Scientist: The target is UPF0225 protein BJP39_16495: MRADGPCPCGLPTAYAACCGRFHAGTEAAPTPELLMRSRYSAFVVRDEPYLLRTWAAATRPDGVDFDPELHWTGLEILAASDGTLFHTTGTVMFTAHYTRAGTPGALREHSRFEKTDGRWVYVDGSFD

The starting nanobody, numbered sequentially along its chain, is: EVQLVESGGGLVQAGGSLRLSCVASGITVRYSFLAWYRQPPGNERDWVATIWAKIVTYADSVKGRFTVSRDNAKNTLYLQMNSLEPEDTATYYCWDKFDDIWGQGTLVTVSS

Structure prediction before any mutation:
């Protein structure tokens, strides 16, 4: 992933100044929406360590299986319950677009997040 | 050609257990978006559970009783069903979202 290229998450900022700062570990995502965007970008760049460290401990897998035929082509945030200073849980609904073996498709997820030790982490999600 | 074949259904007493299998061909279960659905007699199909990219989710009605797993070497998806209730009586289907393919189903009957 080029540091000066567009961020995969769809925000109009170069990767290094967008999700790349979270992947590098210099900052933590401050809201459920930004965490979801950063995890989407981590799937694009196949950053397993980031995905695992931003996964709630109770639901964290032992690893991530990246499908070599799956290519993410876009992210659309449909709704988010934003985490203010007082909230410890949050949700994001989004559509992630892909091609798989050359065929376009989309996944819609209703994701749950929680704040643990001052950091947002992914808990689980349900798919449409 | 993608095919999904469910097995392991049968008659079981309330409180009992069954393990359903969904054997896949034409896809690699490790990378697939797979789900279990069930269709009670005379009703529509209801979502039971989904697995994709190590994310597993369950319908509220089965949480804590049902567990989804995969055996990547056998290219097989499993549904372990414990503490079965008569309301779990249904034909159980596995579904591959990426190819939009359903199995033929396997009947589970839970008697009181």
């Amino acid at each position: 992933m080029r540091a000066d290229g567009p961020c995969p998450c769809g925000l109009p900022t170069a990767y290094a100044a967008c999700c790349g700062r979270f992947h590098a570990g210099t900052e933590a995502a401050p809201t459920p929406e930004l965490l979801m965007r950063s995890r989407y970008s981590a799937f694009v760049v196949r950053d397993e360590p980031y995905l695992l460290r931003t996964w709630a401990a109770a639901t964290r897998p032992d690893g991530v299986d990246f499908d070599p035929e799956l290519h993410w082509t876009g992210l659309e945030i449909l709704a988010a319950s934003d985490g203010t200073l007082f909230h410890t849980t949050g949700t994001v609904m989004f559509t992630a677009h892909y091609t798989r073996a050359g065929t376009p498709g989309a996944l819609r997820e209703h994701s749950r997040f929680e704040k643990t030790d001052g950091r947002w982490v992914y808990v689980d999600g349900s798919f449409d | 050609e993608v095919q999904l074949v469910e097995s392991g259904g049968g008659l079981v007493q309330a409180g009992g257990s069954l393990r359903l299998s969904c054997v896949a061909s034409g896809i690699t279960v490790r990378y697939s978006f797979l789900a279990w659905y069930r269709q009670p007699p005379g009703n529509e199909r209801d979502w039971v559970a989904t697995i994709w990219a190590k994310i597993v989710t369950y319908a509220d009605s089965v949480k804590g009783r049902f567990t989804v797993s995969r055996d990547n070497a056998k290219n097989t998806l499993y549904l372990q069903m414990n503490s079965l209730e008569p309301e779990d009586t249904a034909t159980y289907y596995c579904w591959d979202k990426f190819d939009d393919i359903w199995g033929q189903g396997t009947l589970v009957t839970v008697s009181s």

Colleague: All the structures and effects on binding here are a model's predictions, not laboratory measurements.

Scientist: The first step is A53G, in the binder's CDR2. How does it fare?

Colleague: It ranks worse than the starting design, which remains the baseline. A53 only grazes the target's F43 and W55, yet with glycine the model cannot place the binder confidently. Removing the methyl group may make the loop too flexible.

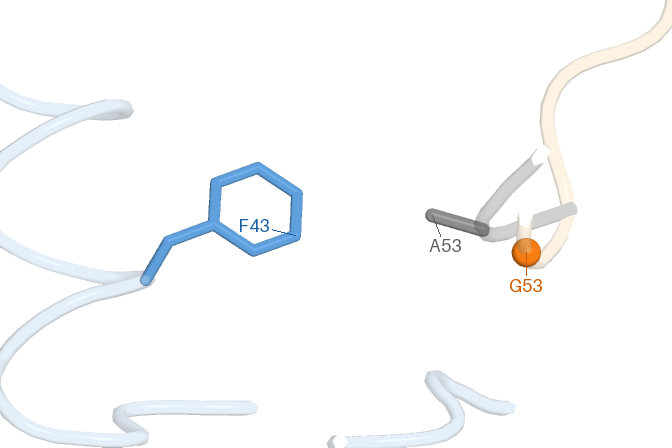
A53G beside the target's F43, with the old side chain in gray, the new one in orange and target residues in blue. Throughout, dashed lines are the polar contacts of just the one model drawn; the text follows the consensus of the predictions, so the two can differ.

Scientist: What about K54R, next door?

Colleague: It ranks about level, so lysine stays. Both side chains form salt bridges with the target's D62 and D65, lie against P61 and G63, and hydrogen-bond to the G63 backbone. Arginine adds some packing against D65, but the two long, positive residues seem to do much the same job.

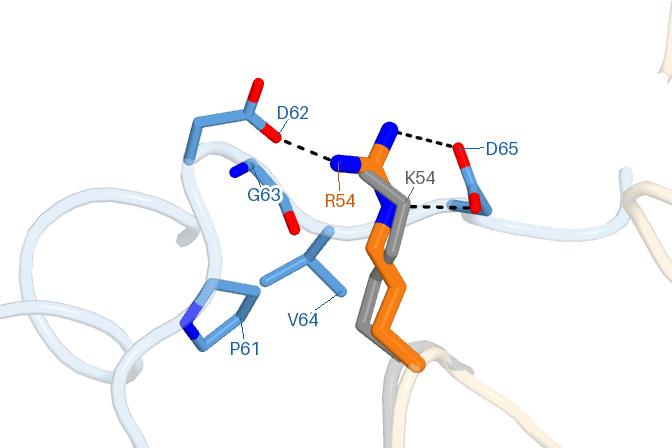
K54R with target residues P61 through D65.

Scientist: And Y31R, in CDR1?

Colleague: That design is far less likely to bind, by the model. Y31 lies along the target loop formed by D65, F66, D67 and P68, and arginine leaves no reliable pose. A positive charge might seem suited to those aspartates, but the flat ring probably matters more.

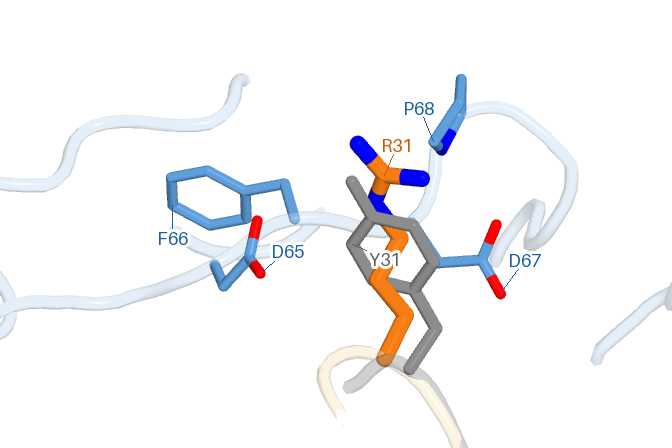
Y31R with the target's D65, F66, D67 and P68.

Scientist: What does T57Y do in CDR2?

Colleague: It scores above the baseline and takes its place. Threonine touches the target's G125 and S126 and hydrogen-bonds to the G125 backbone. Tyrosine gives up that bond and rests against G125 and F127, where a broad ring plausibly covers the strand better.

Other contacts shift too. The binder's W52 trades L107 and F127 for F43, and its A53 gains a backbone-to-backbone hydrogen bond with D65. That aspartate also gains packing from the binder's K54 and loses it from Y31, so the benefit may extend beyond the ring itself.

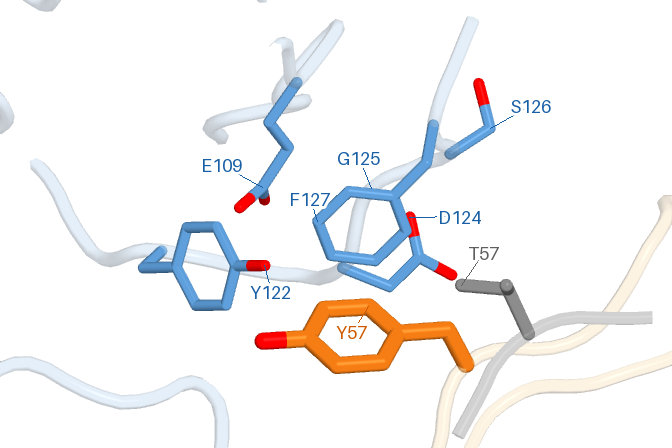
T57Y near the target's Y122, G125, S126 and F127.

Scientist: How about F98M, in CDR3?

Colleague: It ranks worse. Like the binder's F98, methionine leans on the target's Y98 and R100. Elsewhere, the binder's Y31 regains D65, and its Y57 touches and hydrogen-bonds to Y122. These contacts don't explain the drop, though a flexible chain may fit a tyrosine and an arginine less well than a flat ring does.

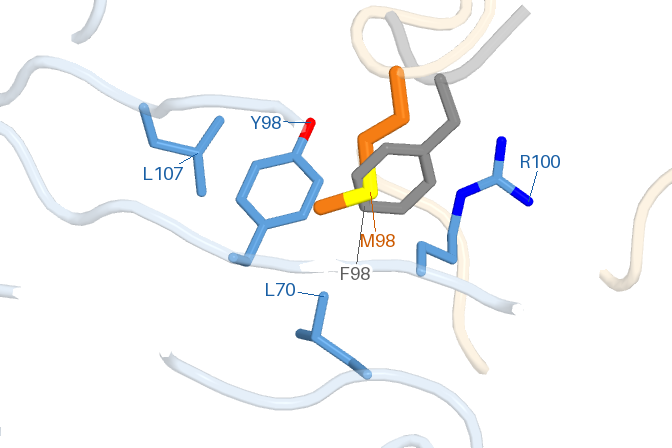
F98M with the target's L70, Y98, R100 and L107.

Scientist: What happens with I55D, in CDR2?

Colleague: The design scores far below the baseline. The binder's I55 nestles against the target's F43, on a helix, and W55, on a loop. With aspartate, the binder's position becomes uncertain. Putting a charge against those aromatic rings probably costs both hydrophobic contact and hydration.

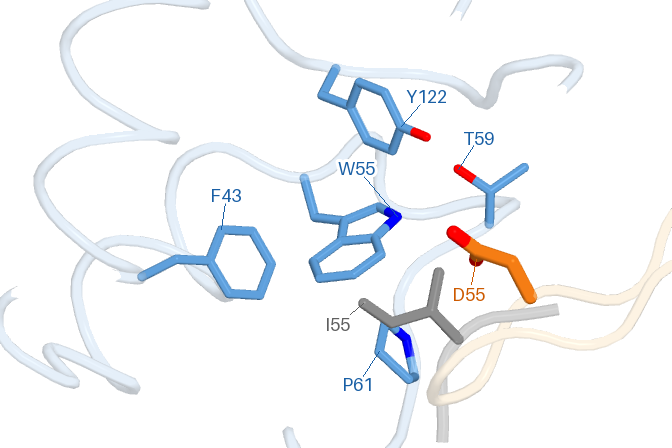
I55D near the target's F43, W55, P61 and Y122.

Scientist: And the replacement F98L?

Colleague: This one ranks far worse, and no dependable complex emerges. Leucine keeps the hydrophobic character, but it lacks the aromatic face that phenylalanine presumably offers the target's Y98 and R100.

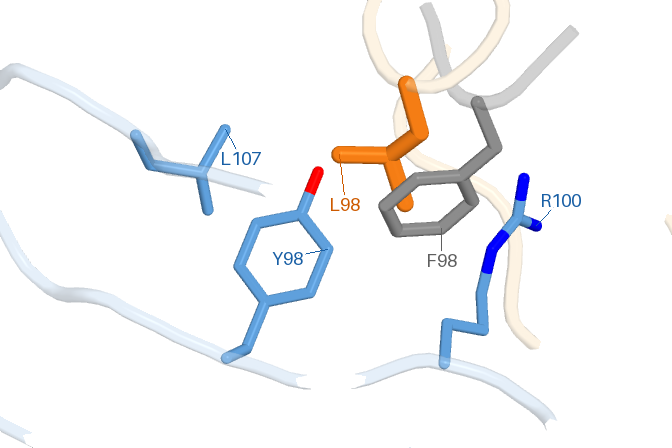
F98L with the target's Y98, R100 and L107.

Scientist: Where does W52V, in CDR2, land?

Colleague: Far below the baseline. The binder's tryptophan reaches the target's F43 and W72, while valine keeps no consistent contact, likely because it is too short. The binder's F98 picks up the target's L70, which evidently does not compensate.

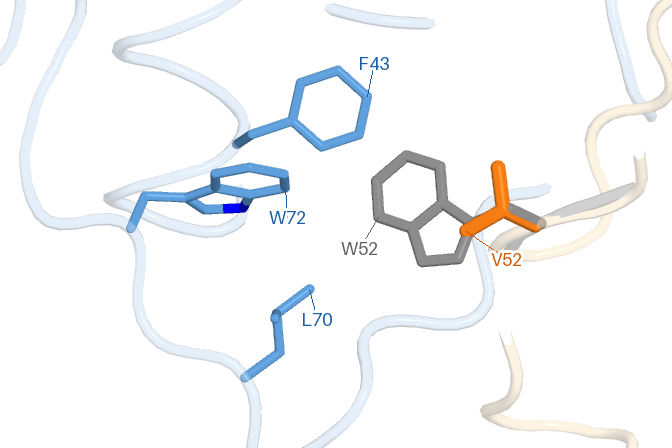
W52V with the target's F43, L70 and W72.

Scientist: What about F98I?

Colleague: By the model, it is much less likely to bind. The phenylalanine's contacts with the target's Y98 and R100 give way to an unresolved pose. Methionine, leucine and isoleucine all fall short here, suggesting a preference for a ring. Methionine may lose least because it can bend to fit.

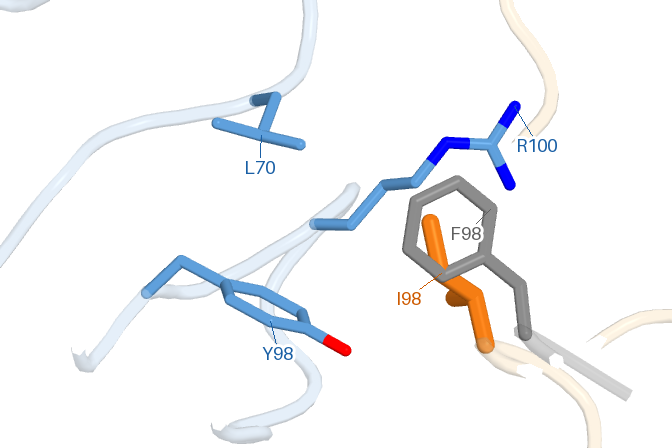
F98I with the target's L70, Y98 and R100.

Scientist: How does K54G come out?

Colleague: It ranks better and becomes the baseline, now carrying T57Y and K54G. Lysine has a salt bridge with the target's D62 and lies against G63 and D65, whereas glycine only brushes P61, G63 and D65. Meanwhile, the binder's W52 recovers its contact with L107. The salt bridge appears dispensable, and glycine may let CDR2 turn more comfortably against the target loop.

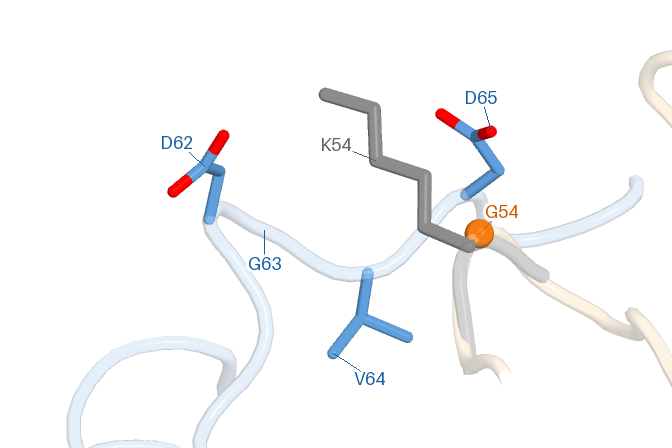
K54G with target residues D62 through D65.

Scientist: What is the effect of A53K?

Colleague: It ranks far worse. Lysine keeps alanine's backbone hydrogen bond with the target's D65 and adds contact with F43, while the binder's W52 leaves F43 for F127. The long, charged chain may be displacing the tryptophan. Since glycine also does worse, alanine looks like a good size for this spot.

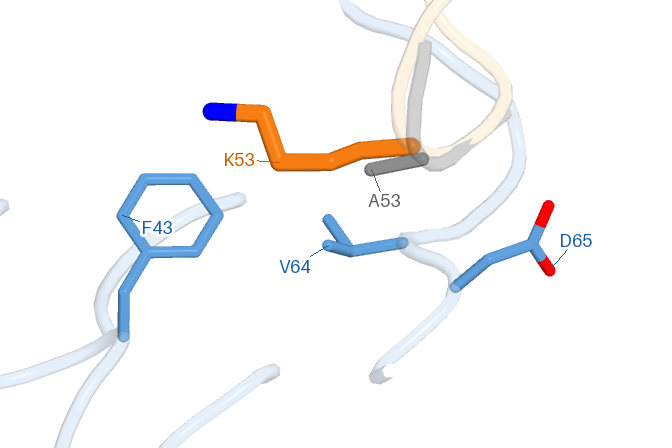
A53K with the target's F43, V64 and D65.

Scientist: And W52I?

Colleague: That scores below the baseline. Tryptophan now spans the target's F43, W72 and L107, while isoleucine just skims L107. The binder's I55 gains P61 and its F98 gains L70, but not to any net advantage. As with valine, a smaller branched side chain seems unable to fill the space.

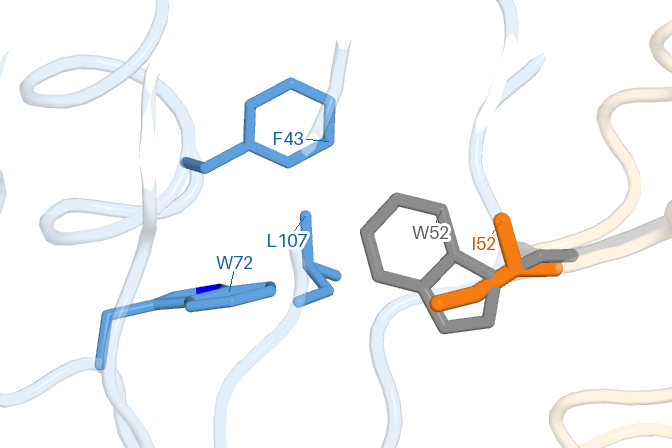
W52I with the target's F43, W72 and L107.

Scientist: What does F33D do in CDR1?

Colleague: The model makes it far less likely to bind. The binder's F33 sits against the target's L107 and F127, and aspartate holds no lasting contact. The binder's W52 and K97 lose L107 as well, which suggests that F33 supports a hydrophobic cluster poorly suited to a charge.

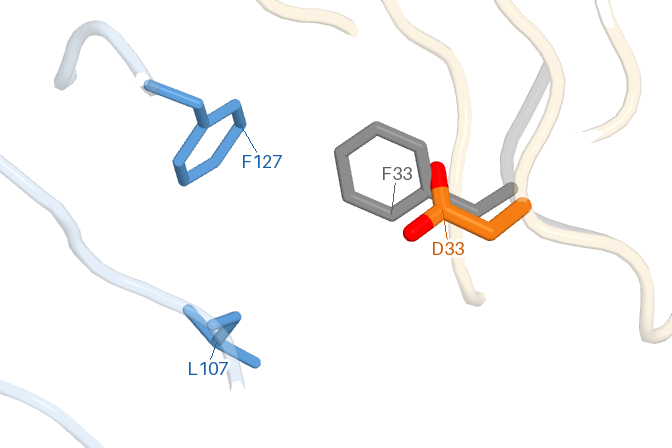
F33D with the target's L107 and F127.

Scientist: How about R30Y, in the same loop?

Colleague: It falls far below the baseline. The binder's R30 lies against the target's D65 and forms a salt bridge with it. Tyrosine keeps the contact and offers a hydrogen bond, but the charge pairing disappears, and the binder's W52 loses L107. A neutral hydroxyl seems a poor substitute for arginine here.

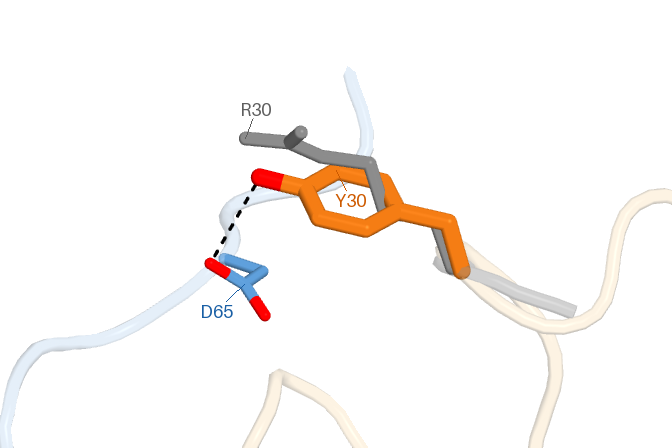
R30Y with the target's D65.

Scientist: What comes of G54I?

Colleague: It ranks much worse. Glycine sits lightly against the target's P61, G63 and D65, and isoleucine leaves the model unsure where the binder goes. Size alone is an unlikely cause, because lysine and arginine are both accommodated. Branching right beside the backbone may crowd the target loop or strain the CDR2 turn.

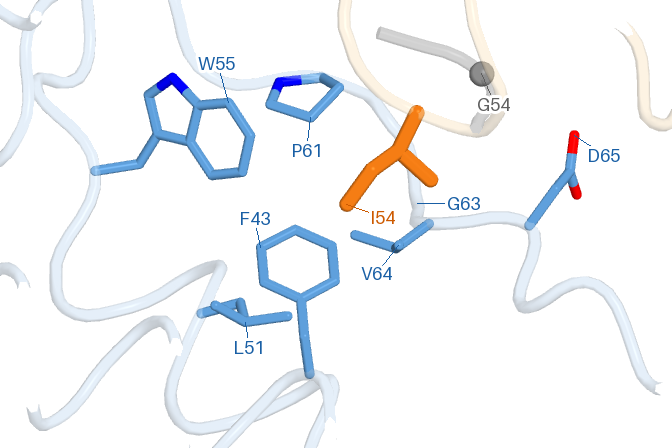
G54I laid onto the earlier design's pose, near the target's F43, W55, P61, G63 and D65.

Scientist: And Y57F?

Colleague: It scores about the same, so tyrosine stays. Both rings rest against the target's G125 and F127, which suggests that the ring does the work and the hydroxyl adds little.

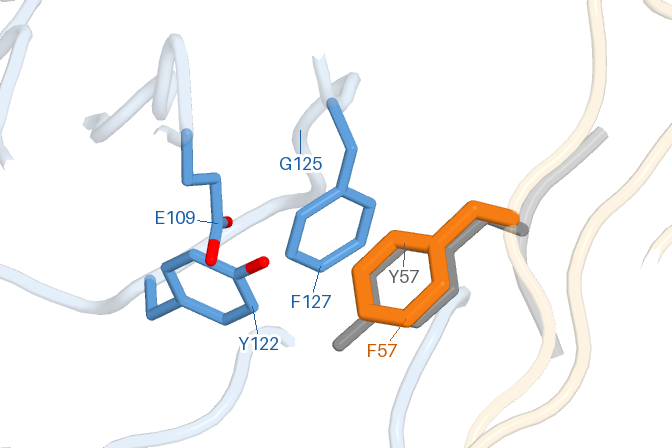
Y57F with the target's E109, Y122, G125 and F127.

Scientist: What about the replacement V56P, in CDR2?

Colleague: It is more likely to bind, by the model, and becomes the baseline. Neither valine nor proline makes a persistent contact with the target, so contacts don't explain the gain. Proline may stiffen the backbone between the binder's I55 and Y57, holding both in useful positions.

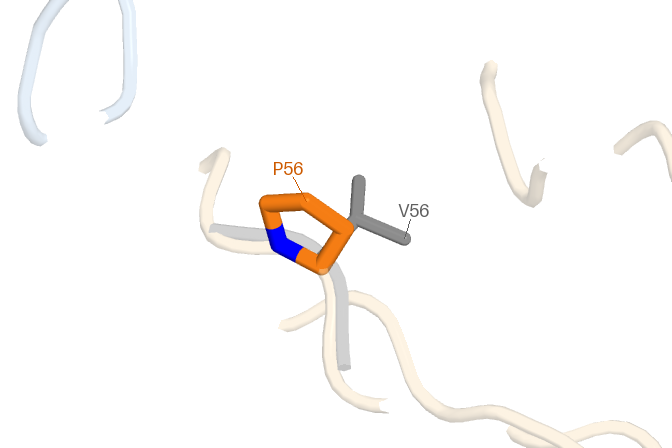
V56P, with no target residue close enough to be drawn.

Scientist: Which design is best overall?

Colleague: The one carrying K54G, V56P and T57Y. It ranks far better than the starting design, and its predicted interface is confident.

Its sequence is: EVQLVESGGGLVQAGGSLRLSCVASGITVRYSFLAWYRQPPGNERDWVATIWAGIPYYADSVKGRFTVSRDNAKNTLYLQMNSLEPEDTATYYCWDKFDDIWGQGTLVTVSS

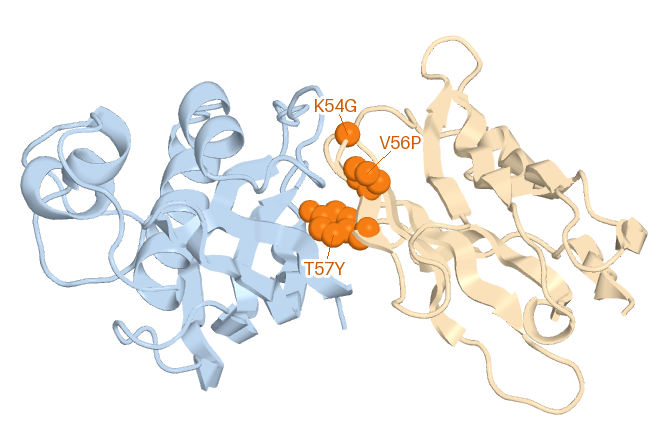
The whole final complex, with the target in pale blue, the binder in pale orange and the side chains that differ from the start as orange spheres.

Scientist: So what does this target want from a binder?

Colleague: The predictions favor aromatic side chains across much of the interface. The binder's Y31 covers the target's F66 to P68, F33 meets L107 and F127, and W52 spans F43, W72 and L107. Its F98 lies against the target's Y98 and R100, and either tyrosine or phenylalanine at 57 covers G125 and F127.

They also favor the binder's R30 paired with the target's D65, and hydrophobic I55 against the target's W55. For the rest of CDR2, they prefer alanine at 53, whose backbone bonds to D65, glycine at 54 and proline at 56. The binder's R70 forms a salt bridge with D65, its K63 forms one with D124, and its K97 touches A106 and L107, though no step tests those positions.

The predictions argue against aspartate at binder positions 33 and 55, non-aromatic replacements at 31, 52 and 98, and tyrosine in place of R30. They also disfavor glycine or lysine at 53 and branched isoleucine at 54.